# Designing a nanobody against Ruminococcus acylphosphatase

The target is an acylphosphatase from Ruminococcus.

Target sequence: MLTKRKTIRRAYRFYGRVQAVGFRWQARTAAQHYGATGWVRNEYDDSVSMEIQATADVIDEVIAAIRRGTYIRIDRMEVRELATDPEERGFRVRY

Starting nanobody, numbered sequentially along the chain: QVQLVESGGGLVQAGGSLRLSCAASGSLSGIKIMGWYRQAPGKQRELVAAIYAGGILAYADSVKGRFTLSRDNAKNTVYLQMNSLKPEDTAVYYCNVKIEQDYWGQGTQVTVSS

Predicted complex (target, then binder):
């Protein structure tokens, strides 16, 4: 029931074996496939930051797709709710 | 075809603790995510803590270090241990189980007085 589901925006921080393992490619590919908007970036503490905007179900599918990456191991996540940006388009890798 | 029974809410002084329970029953094959959301008046429902299939834990920034999510697989029950409670934690807490779709409990009120 997609018309009953609200677009939300979340910030995630992923910890584990998440850099140099294809995480950002998996995230962008999945986000583009499911129509989520936002961005993903490596952080200097070896974590990965992601902001993602979609329905909650779509966000869950994007995370599931990231977890299917052969060399990716997520050990824990931190999450924060954000205000949506209805003008945002696309999903990109940031540096 | 999934029923969720929540318990453990109530009124507590700031600095205190509560433990929420959510027992799931019914057609439980393929649970992908179990956890807790909360909603304060006038605010959007937010994720508090979740456990993914395979054991990955997610916590809201605002509760990390204070709340601990655990699961008893034999009972299909998740627990949210809430320590060092603050007035900002006042909300209705909802249990959530995701299989193909999301299932929600009716909510349990947590009120933290100063």

None of these binders has been made or tested; all structures and binding effects are computed predictions.

## Round 1: Y52R+A58S

The binder's Tyr52 and Ala58, in CDR2, both rest against target Met77. What does Y52R+A58S do?

Prediction: A large loss against the starting design, which remains the running best. The variant finds no reliable binding position. Methionine may need less polar neighbors, though either substitution could be responsible.

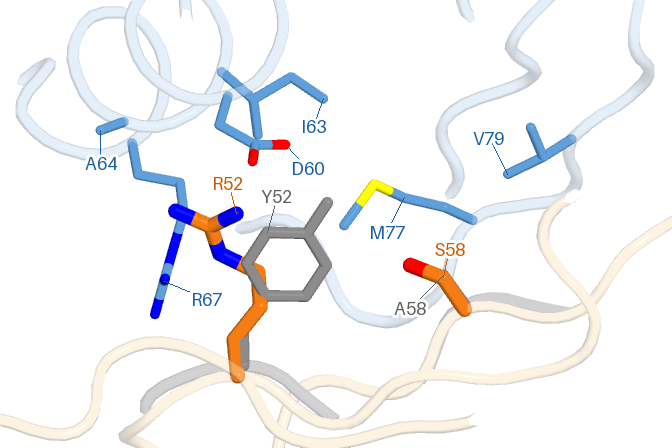
Y52R+A58S is overlaid on the earlier pose near target Ile63, Arg67 and Met77, with old side chains gray, new ones orange and target residues blue. These views use one predicted model apiece and draw its polar contacts as dashes; the text counts only contacts that most of the models share.

## Round 2: I56L+D102R

Ile56 in CDR2 touches target Arg67 and Ile74, while Asp102 in CDR3 lies near target Asp57. How does I56L+D102R fare?

Prediction: It scores above the running best, and both substitutions are carried forward. Leu56 keeps the old contacts and also reaches target Arg76 and Met77. Arg102 forms salt bridges with target Asp57 and Asp60. Broader packing and the switch from repulsion to attraction may both help, but their shares cannot be separated.

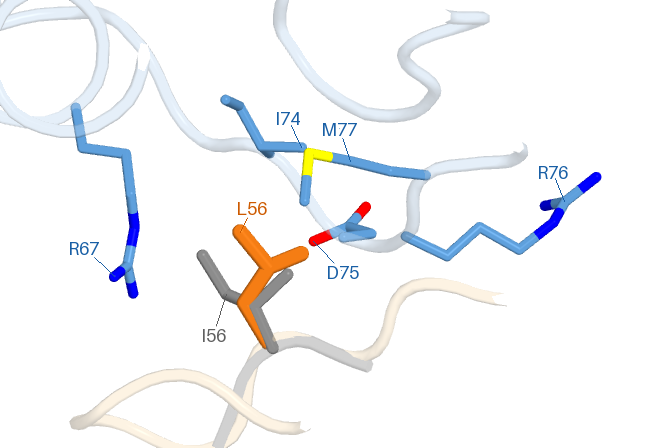
I56L is shown beside target Arg67, Ile74, Arg76 and Met77.

## Round 3: Y59W

The backbone of Tyr59 in CDR2 hydrogen-bonds to the backbone of target Met77 and Val79. What follows from Y59W?

Prediction: The calculation disfavors it, so tyrosine stays. Trp59 makes the same backbone bonds, and the contacts do not explain why the larger ring does worse.

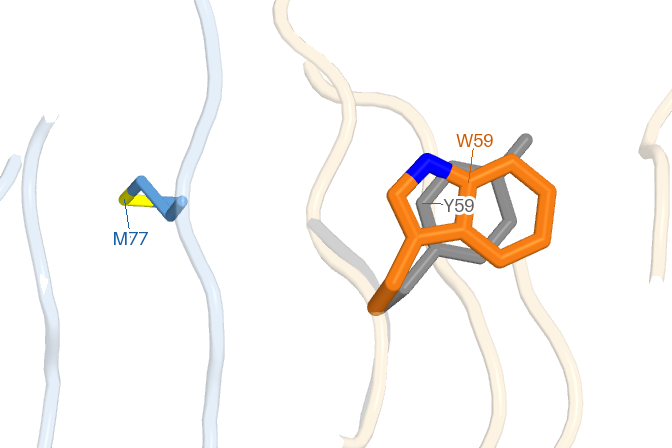
Y59W is shown with target Met77.

## Round 4: Y52S+A53M

In the running best, binder Tyr52 lies against target Ile63 and Met77, and its CDR2 neighbor Ala53 makes a backbone hydrogen bond to target Arg67. What does Y52S+A53M do?

Prediction: The pair is predicted to be very damaging and is dropped. No dependable complex emerges. Serine probably leaves the ring's space unfilled, although methionine's added bulk could also interfere.

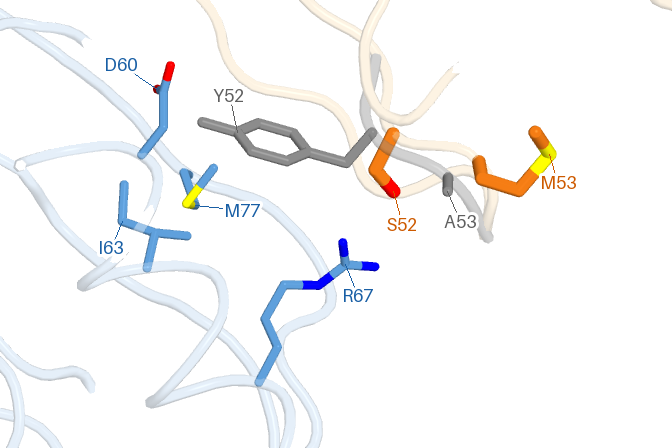
Y52S+A53M is overlaid on the earlier pose near target Ile63, Arg67 and Met77.

## Round 5: L57P

Leu57 in CDR2 pairs backbone to backbone with Met77 on a target strand. How does L57P fare?

Prediction: It scores far below the running best and is discarded, with the binder's placement left uncertain. Proline has no amide hydrogen and restricts the backbone, so it likely disrupts the strand pairing.

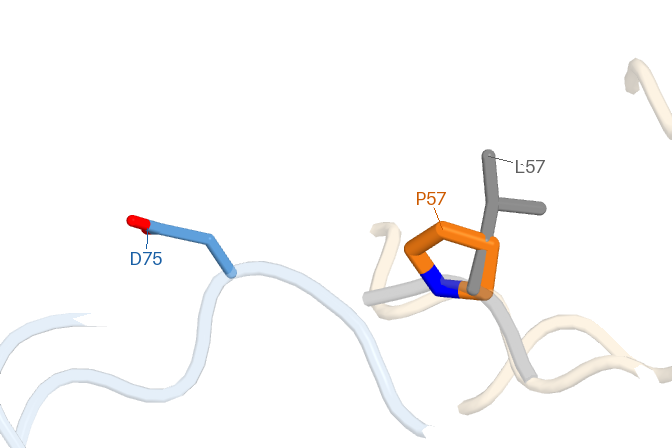
L57P is shown near target Asp75.

## Round 6: Y52Q+R102H

Binder Tyr52 contacts target Ile63 and Met77, and binder Arg102 forms salt bridges with target Asp57 and Asp60. What follows from Y52Q+R102H?

Prediction: Binding is predicted to diminish sharply, and neither substitution is kept. The model cannot place this variant with confidence. Removing the aromatic ring, giving up a dependable positive charge, or both could account for that.

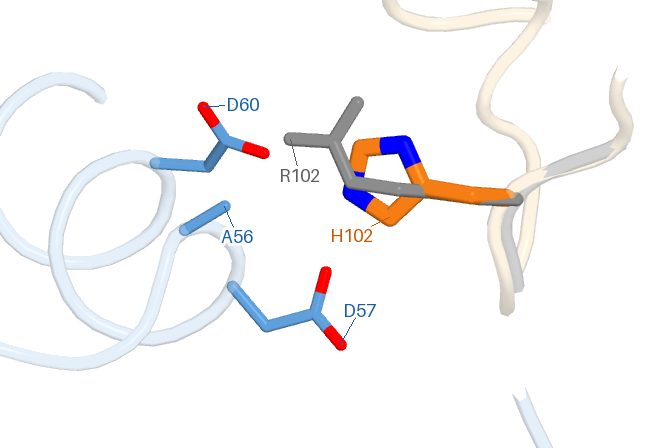
R102H is overlaid on the earlier pose near target Ala56, Asp57 and Asp60.

## Round 7: L57Y+R102Y

Binder Leu57 bonds to the backbone of target Met77, while binder Arg102 pairs with target Asp57 and Asp60. What does L57Y+R102Y do?

Prediction: The pair is predicted to be tolerated, scoring about level with the running best, which stays unchanged. Tyr57 preserves the backbone bond. Tyr102 leans on target Ala56 and hydrogen-bonds to target Asp60. These contacts may make up for the missing salt bridges, or the substitutions may offset each other.

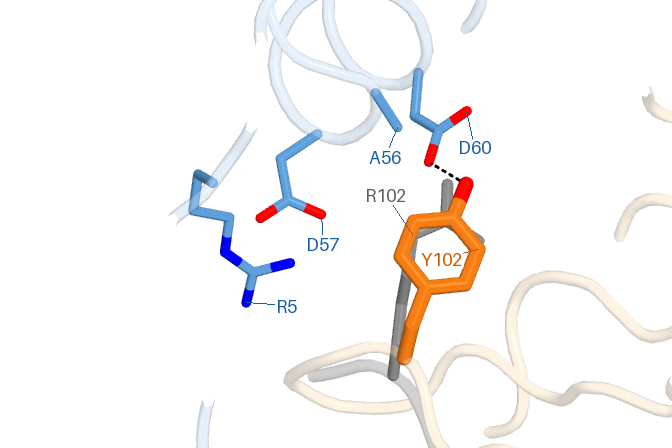
R102Y is shown with target Arg5, Ala56, Asp57 and Asp60.

## Round 8: I33N

Ile33 in CDR1 sits against Asp60 on a target helix. How does I33N fare?

Prediction: A loss, so isoleucine stays. Asn33 hydrogen-bonds to target Asp60, but binder Lys98 loses both its packing and its salt bridge with that residue. The new polar contact appears to displace a more valuable one.

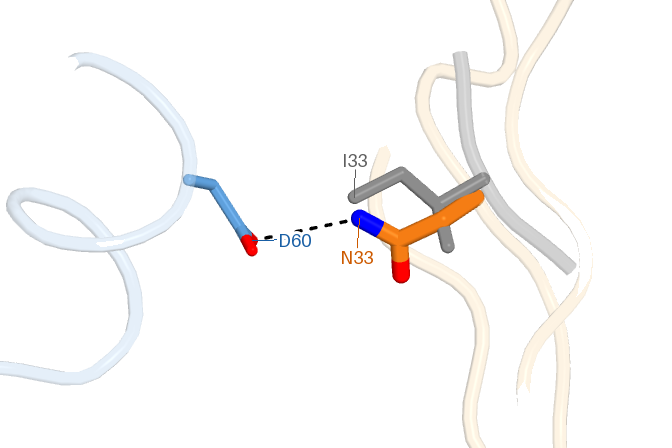
I33N is shown beside target Asp60.

## Round 9: Y59V+R102K

Binder Tyr59 pairs with the backbone of target Met77 and Val79, and binder Arg102 bridges target Asp57 and Asp60. What follows from Y59V+R102K?

Prediction: The calculation strongly disfavors the pair, which is set aside. Val59 retains the backbone bonds, but Lys102 only grazes target Ala56, Asp57 and Asp60. Binder Tyr37 also loses a hydrogen bond to target Arg10, and binder Lys98 stops packing against target Asp60. Lysine may lack the reach and broad bonding tip of arginine, though valine could share the blame.

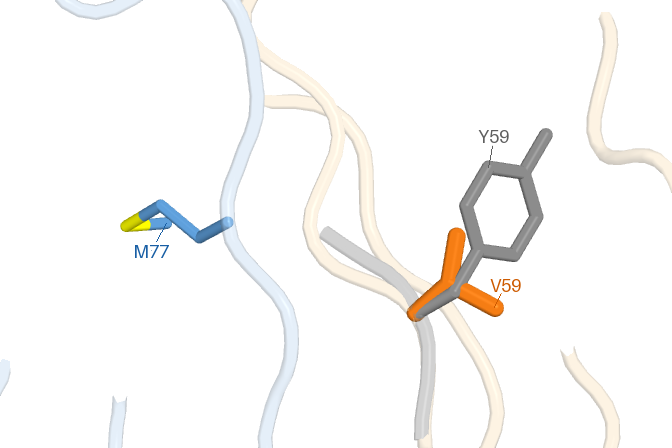
Y59V is shown with target Met77.

## Round 10: L56P+Q101R

Leu56 in CDR2 nestles among target Arg67, Ile74, Arg76 and Met77, whereas Gln101 in CDR3 has no lasting target contact. What does L56P+Q101R do?

Prediction: It falls far below the running best and is dropped. No convincing binding position is found. Proline is the likelier cause, since it shortens a packed side chain and constrains the loop, but the arginine cannot be ruled out.

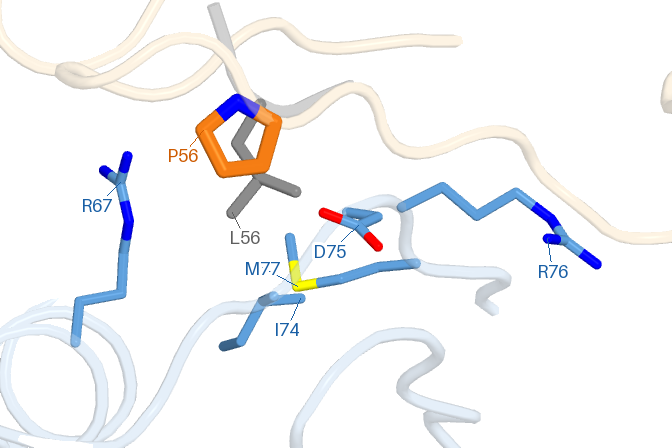
L56P is overlaid on the earlier pose near target Arg67, Ile74, Arg76 and Met77.

## Round 11: G54N+Y59R

In CDR2, Gly54 just brushes target Arg67, and Tyr59 makes backbone bonds to target Met77 and Val79. How does G54N+Y59R fare?

Prediction: A large loss, and neither substitution is kept. Asn54 hydrogen-bonds to target Arg67, and binder Tyr52 gains contact with that arginine too. Arg59 holds the backbone bonds but brings positive charge close to target Arg76. That repulsion, or the removal of a flexible glycine or the tyrosine ring, may outweigh the added contacts.

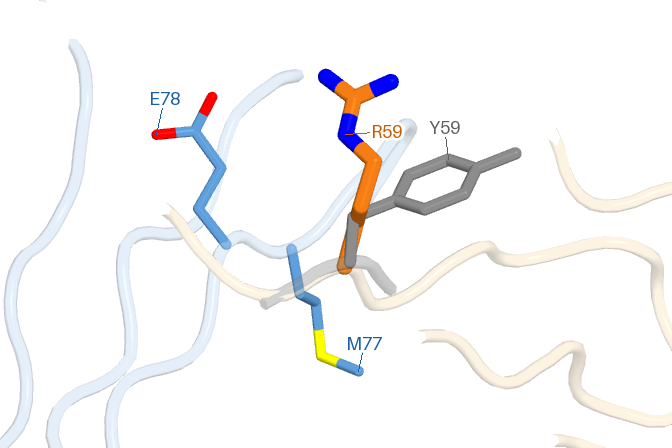
Y59R is shown with target Met77 and Glu78.

## Round 12: R102H

Arg102 in CDR3 forms salt bridges with target Asp57 and Asp60. What follows from R102H alone?

Prediction: It is predicted to diminish binding greatly, so arginine stays. His102 offers only a hydrogen bond to target Asp60. Shorter and mostly neutral, histidine seems to supply neither arginine's charge pairing nor the packing against target Ala56 that tyrosine provides in round 7.

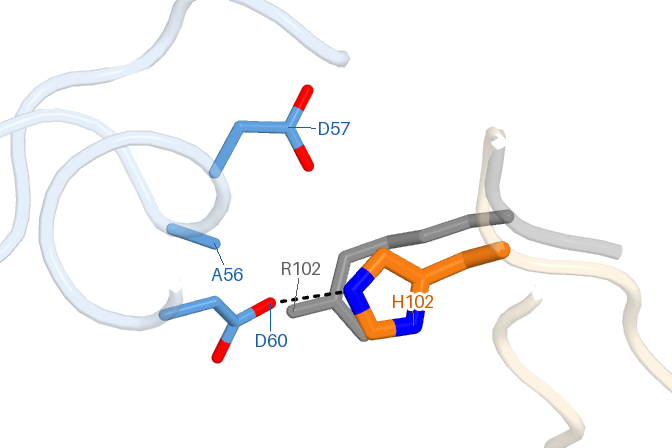
R102H is shown beside target Ala56, Asp57 and Asp60.

## Round 13: L57N

Binder Leu57 meets target Met77 through a hydrogen bond between their backbones. What does L57N do?

Prediction: The variant scores below the running best and is discarded. The backbone bond survives, so the contacts leave the loss unexplained. Asparagine may simply support a strand shape less well than leucine or tyrosine does.

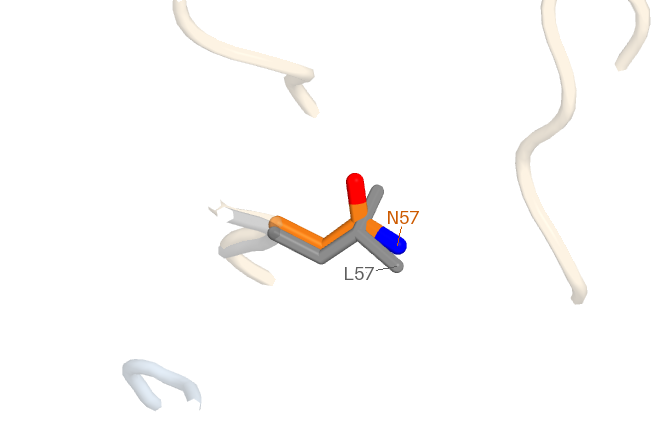
L57N is shown with no target residue close enough to draw.

## Round 14: L56Y

Binder Leu56 fits against target Arg67, Ile74, Arg76 and Met77, where helix meets strand. How does L56Y fare?

Prediction: The substitution is predicted to be highly damaging, and leucine stays. The calculation settles on no trustworthy complex. A long, rigid tyrosine is probably too large for the space leucine occupies.

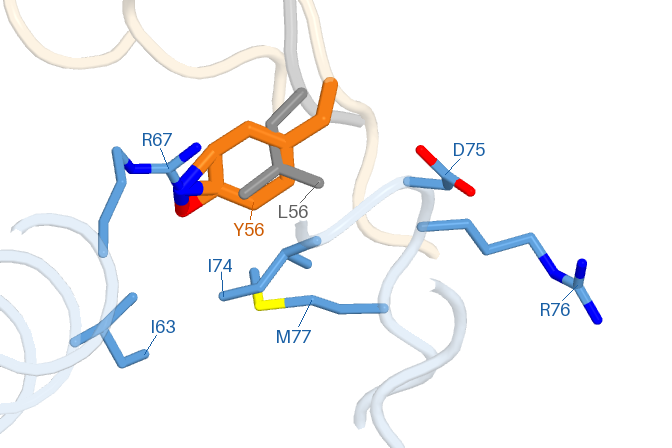
L56Y is shown among target Ile63, Arg67, Ile74, Arg76 and Met77.

## Round 15: A58L

Ala58 in CDR2 touches target Met77. What follows from A58L?

Prediction: A gain, and A58L joins the running best. Leu58 still touches target Met77 and now extends to Tyr12 and Val79 on the target's strands. The larger nonpolar side chain likely covers a hydrophobic patch that alanine leaves partly open.

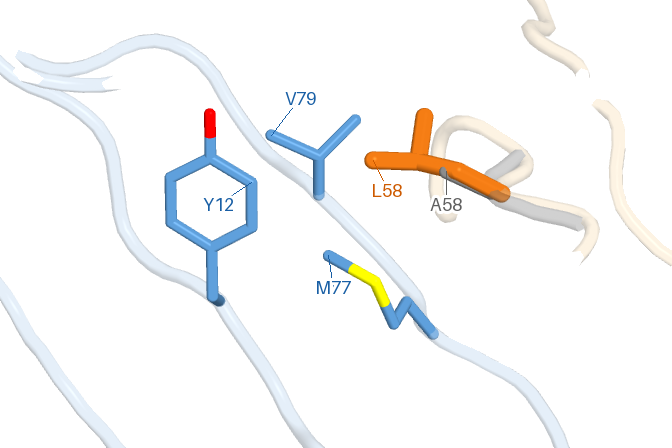
A58L is shown with target Tyr12, Met77 and Val79.

## Round 16: I33H+Y52F

Binder Ile33 rests on target Asp60, and binder Tyr52 now contacts target Ile63, Arg67 and Met77. What does I33H+Y52F do?

Prediction: The pair is heavily disfavored by the calculation and is dropped. His33 hardly reaches target Asp60, and Phe52 retains only target Met77. Binder Lys98 loses its salt bridge to target Asp60, and binder Leu47 loses contact with target Arg10. The broken bridge echoes round 8 and points to binder position 33, but the missing tyrosine hydroxyl may matter too.

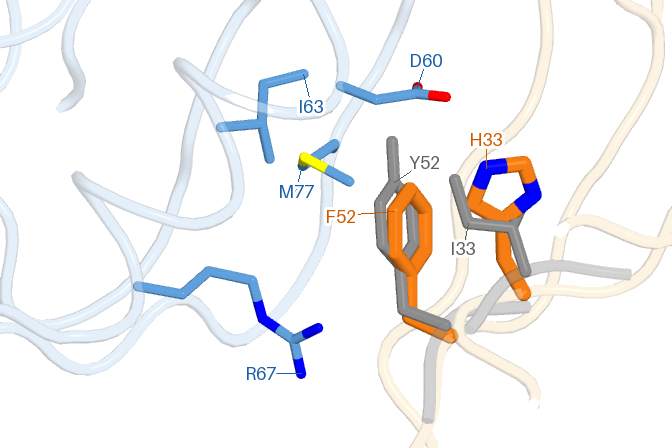
I33H+Y52F is shown with target Asp60, Ile63, Arg67 and Met77.

## Round 17: Y59V

Binder Tyr59 still pairs with the backbone of target Met77 and Val79. How does Y59V fare alone?

Prediction: It scores below the running best, so tyrosine stays. The backbone bonds persist, as they do with tryptophan and arginine, and so do not explain the loss. Tyrosine may help hold this part of the nanobody in shape.

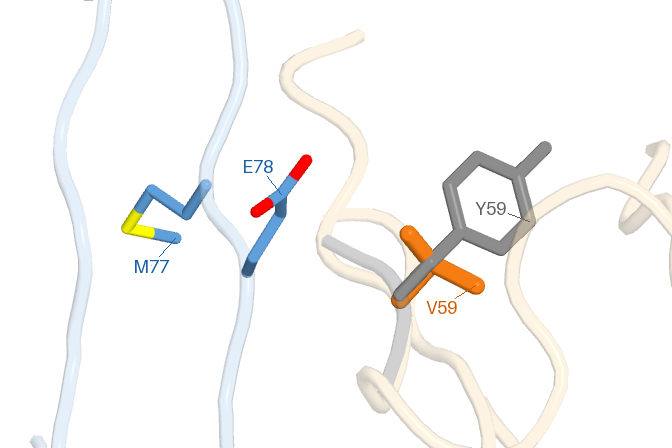
Y59V is shown beside target Met77 and Glu78.

## Round 18: A53D+I99L

Ala53 in CDR2 makes a backbone hydrogen bond to target Arg67, while Ile99 in CDR3 makes no consistent target contact. What follows from A53D+I99L?

Prediction: The pair is predicted to boost binding, and both substitutions are kept. Asp53 preserves the backbone bond and adds a salt bridge to target Arg67, although binder Tyr52 loses contact with target Ile63. Leu99 does not settle against the target either. The salt bridge is the plausible source of the gain, but neither substitution is tried alone.

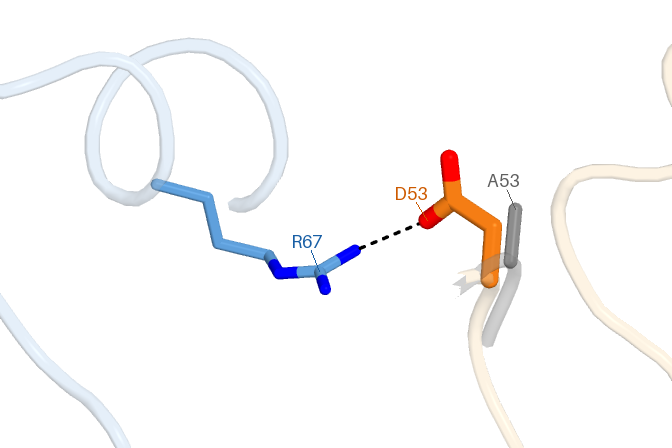
A53D is shown beside target Arg67.

## The final design

The overall best carries A53D+I56L+A58L+I99L+D102R. It scores far above the starting nanobody, and its interface is predicted with confidence.

Final sequence: QVQLVESGGGLVQAGGSLRLSCAASGSLSGIKIMGWYRQAPGKQRELVAAIYDGGLLLYADSVKGRFTLSRDNAKNTVYLQMNSLKPEDTAVYYCNVKLEQRYWGQGTQVTVSS

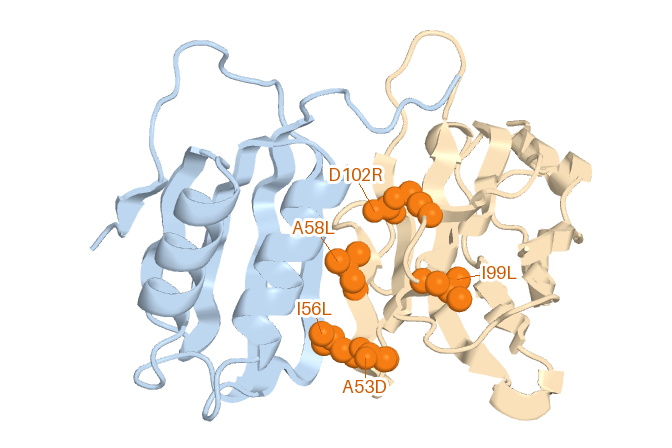
The final complex is shown with the target pale blue, the binder pale orange and side chains that differ from the start as orange spheres.

## What this target wants from a binder

The predictions favor a binder that pairs with the target strand at Met77 and Val79 through the backbone of its own Leu57, Tyr59 and Asp61. Side chains matter even here: binder position 57 prefers leucine, or possibly tyrosine, to asparagine and especially proline, and position 59 does best with tyrosine. Nearby, framework Asp61 and Lys64 form modelled salt bridges with target Arg80 and Glu78 respectively, though neither is varied.

Around target Met77, the calculation favors well-fitted packing from the binder: leucine over alanine at 58, leucine over bulky tyrosine at 56, and tyrosine at 52. Every variant lacking Tyr52 scores far lower, although each also carries a second substitution.

At the target's helical residues, the favored design offers opposite charges, with binder Asp53 facing target Arg67, and binder Lys98 and Arg102 facing target Asp57 and Asp60. Tyrosine may be workable at binder position 102, but the predictions argue against histidine and, less clearly, lysine. They also favor keeping nonpolar Ile33 in the binder, since both variants with a polar residue there lose the salt bridge between binder Lys98 and target Asp60.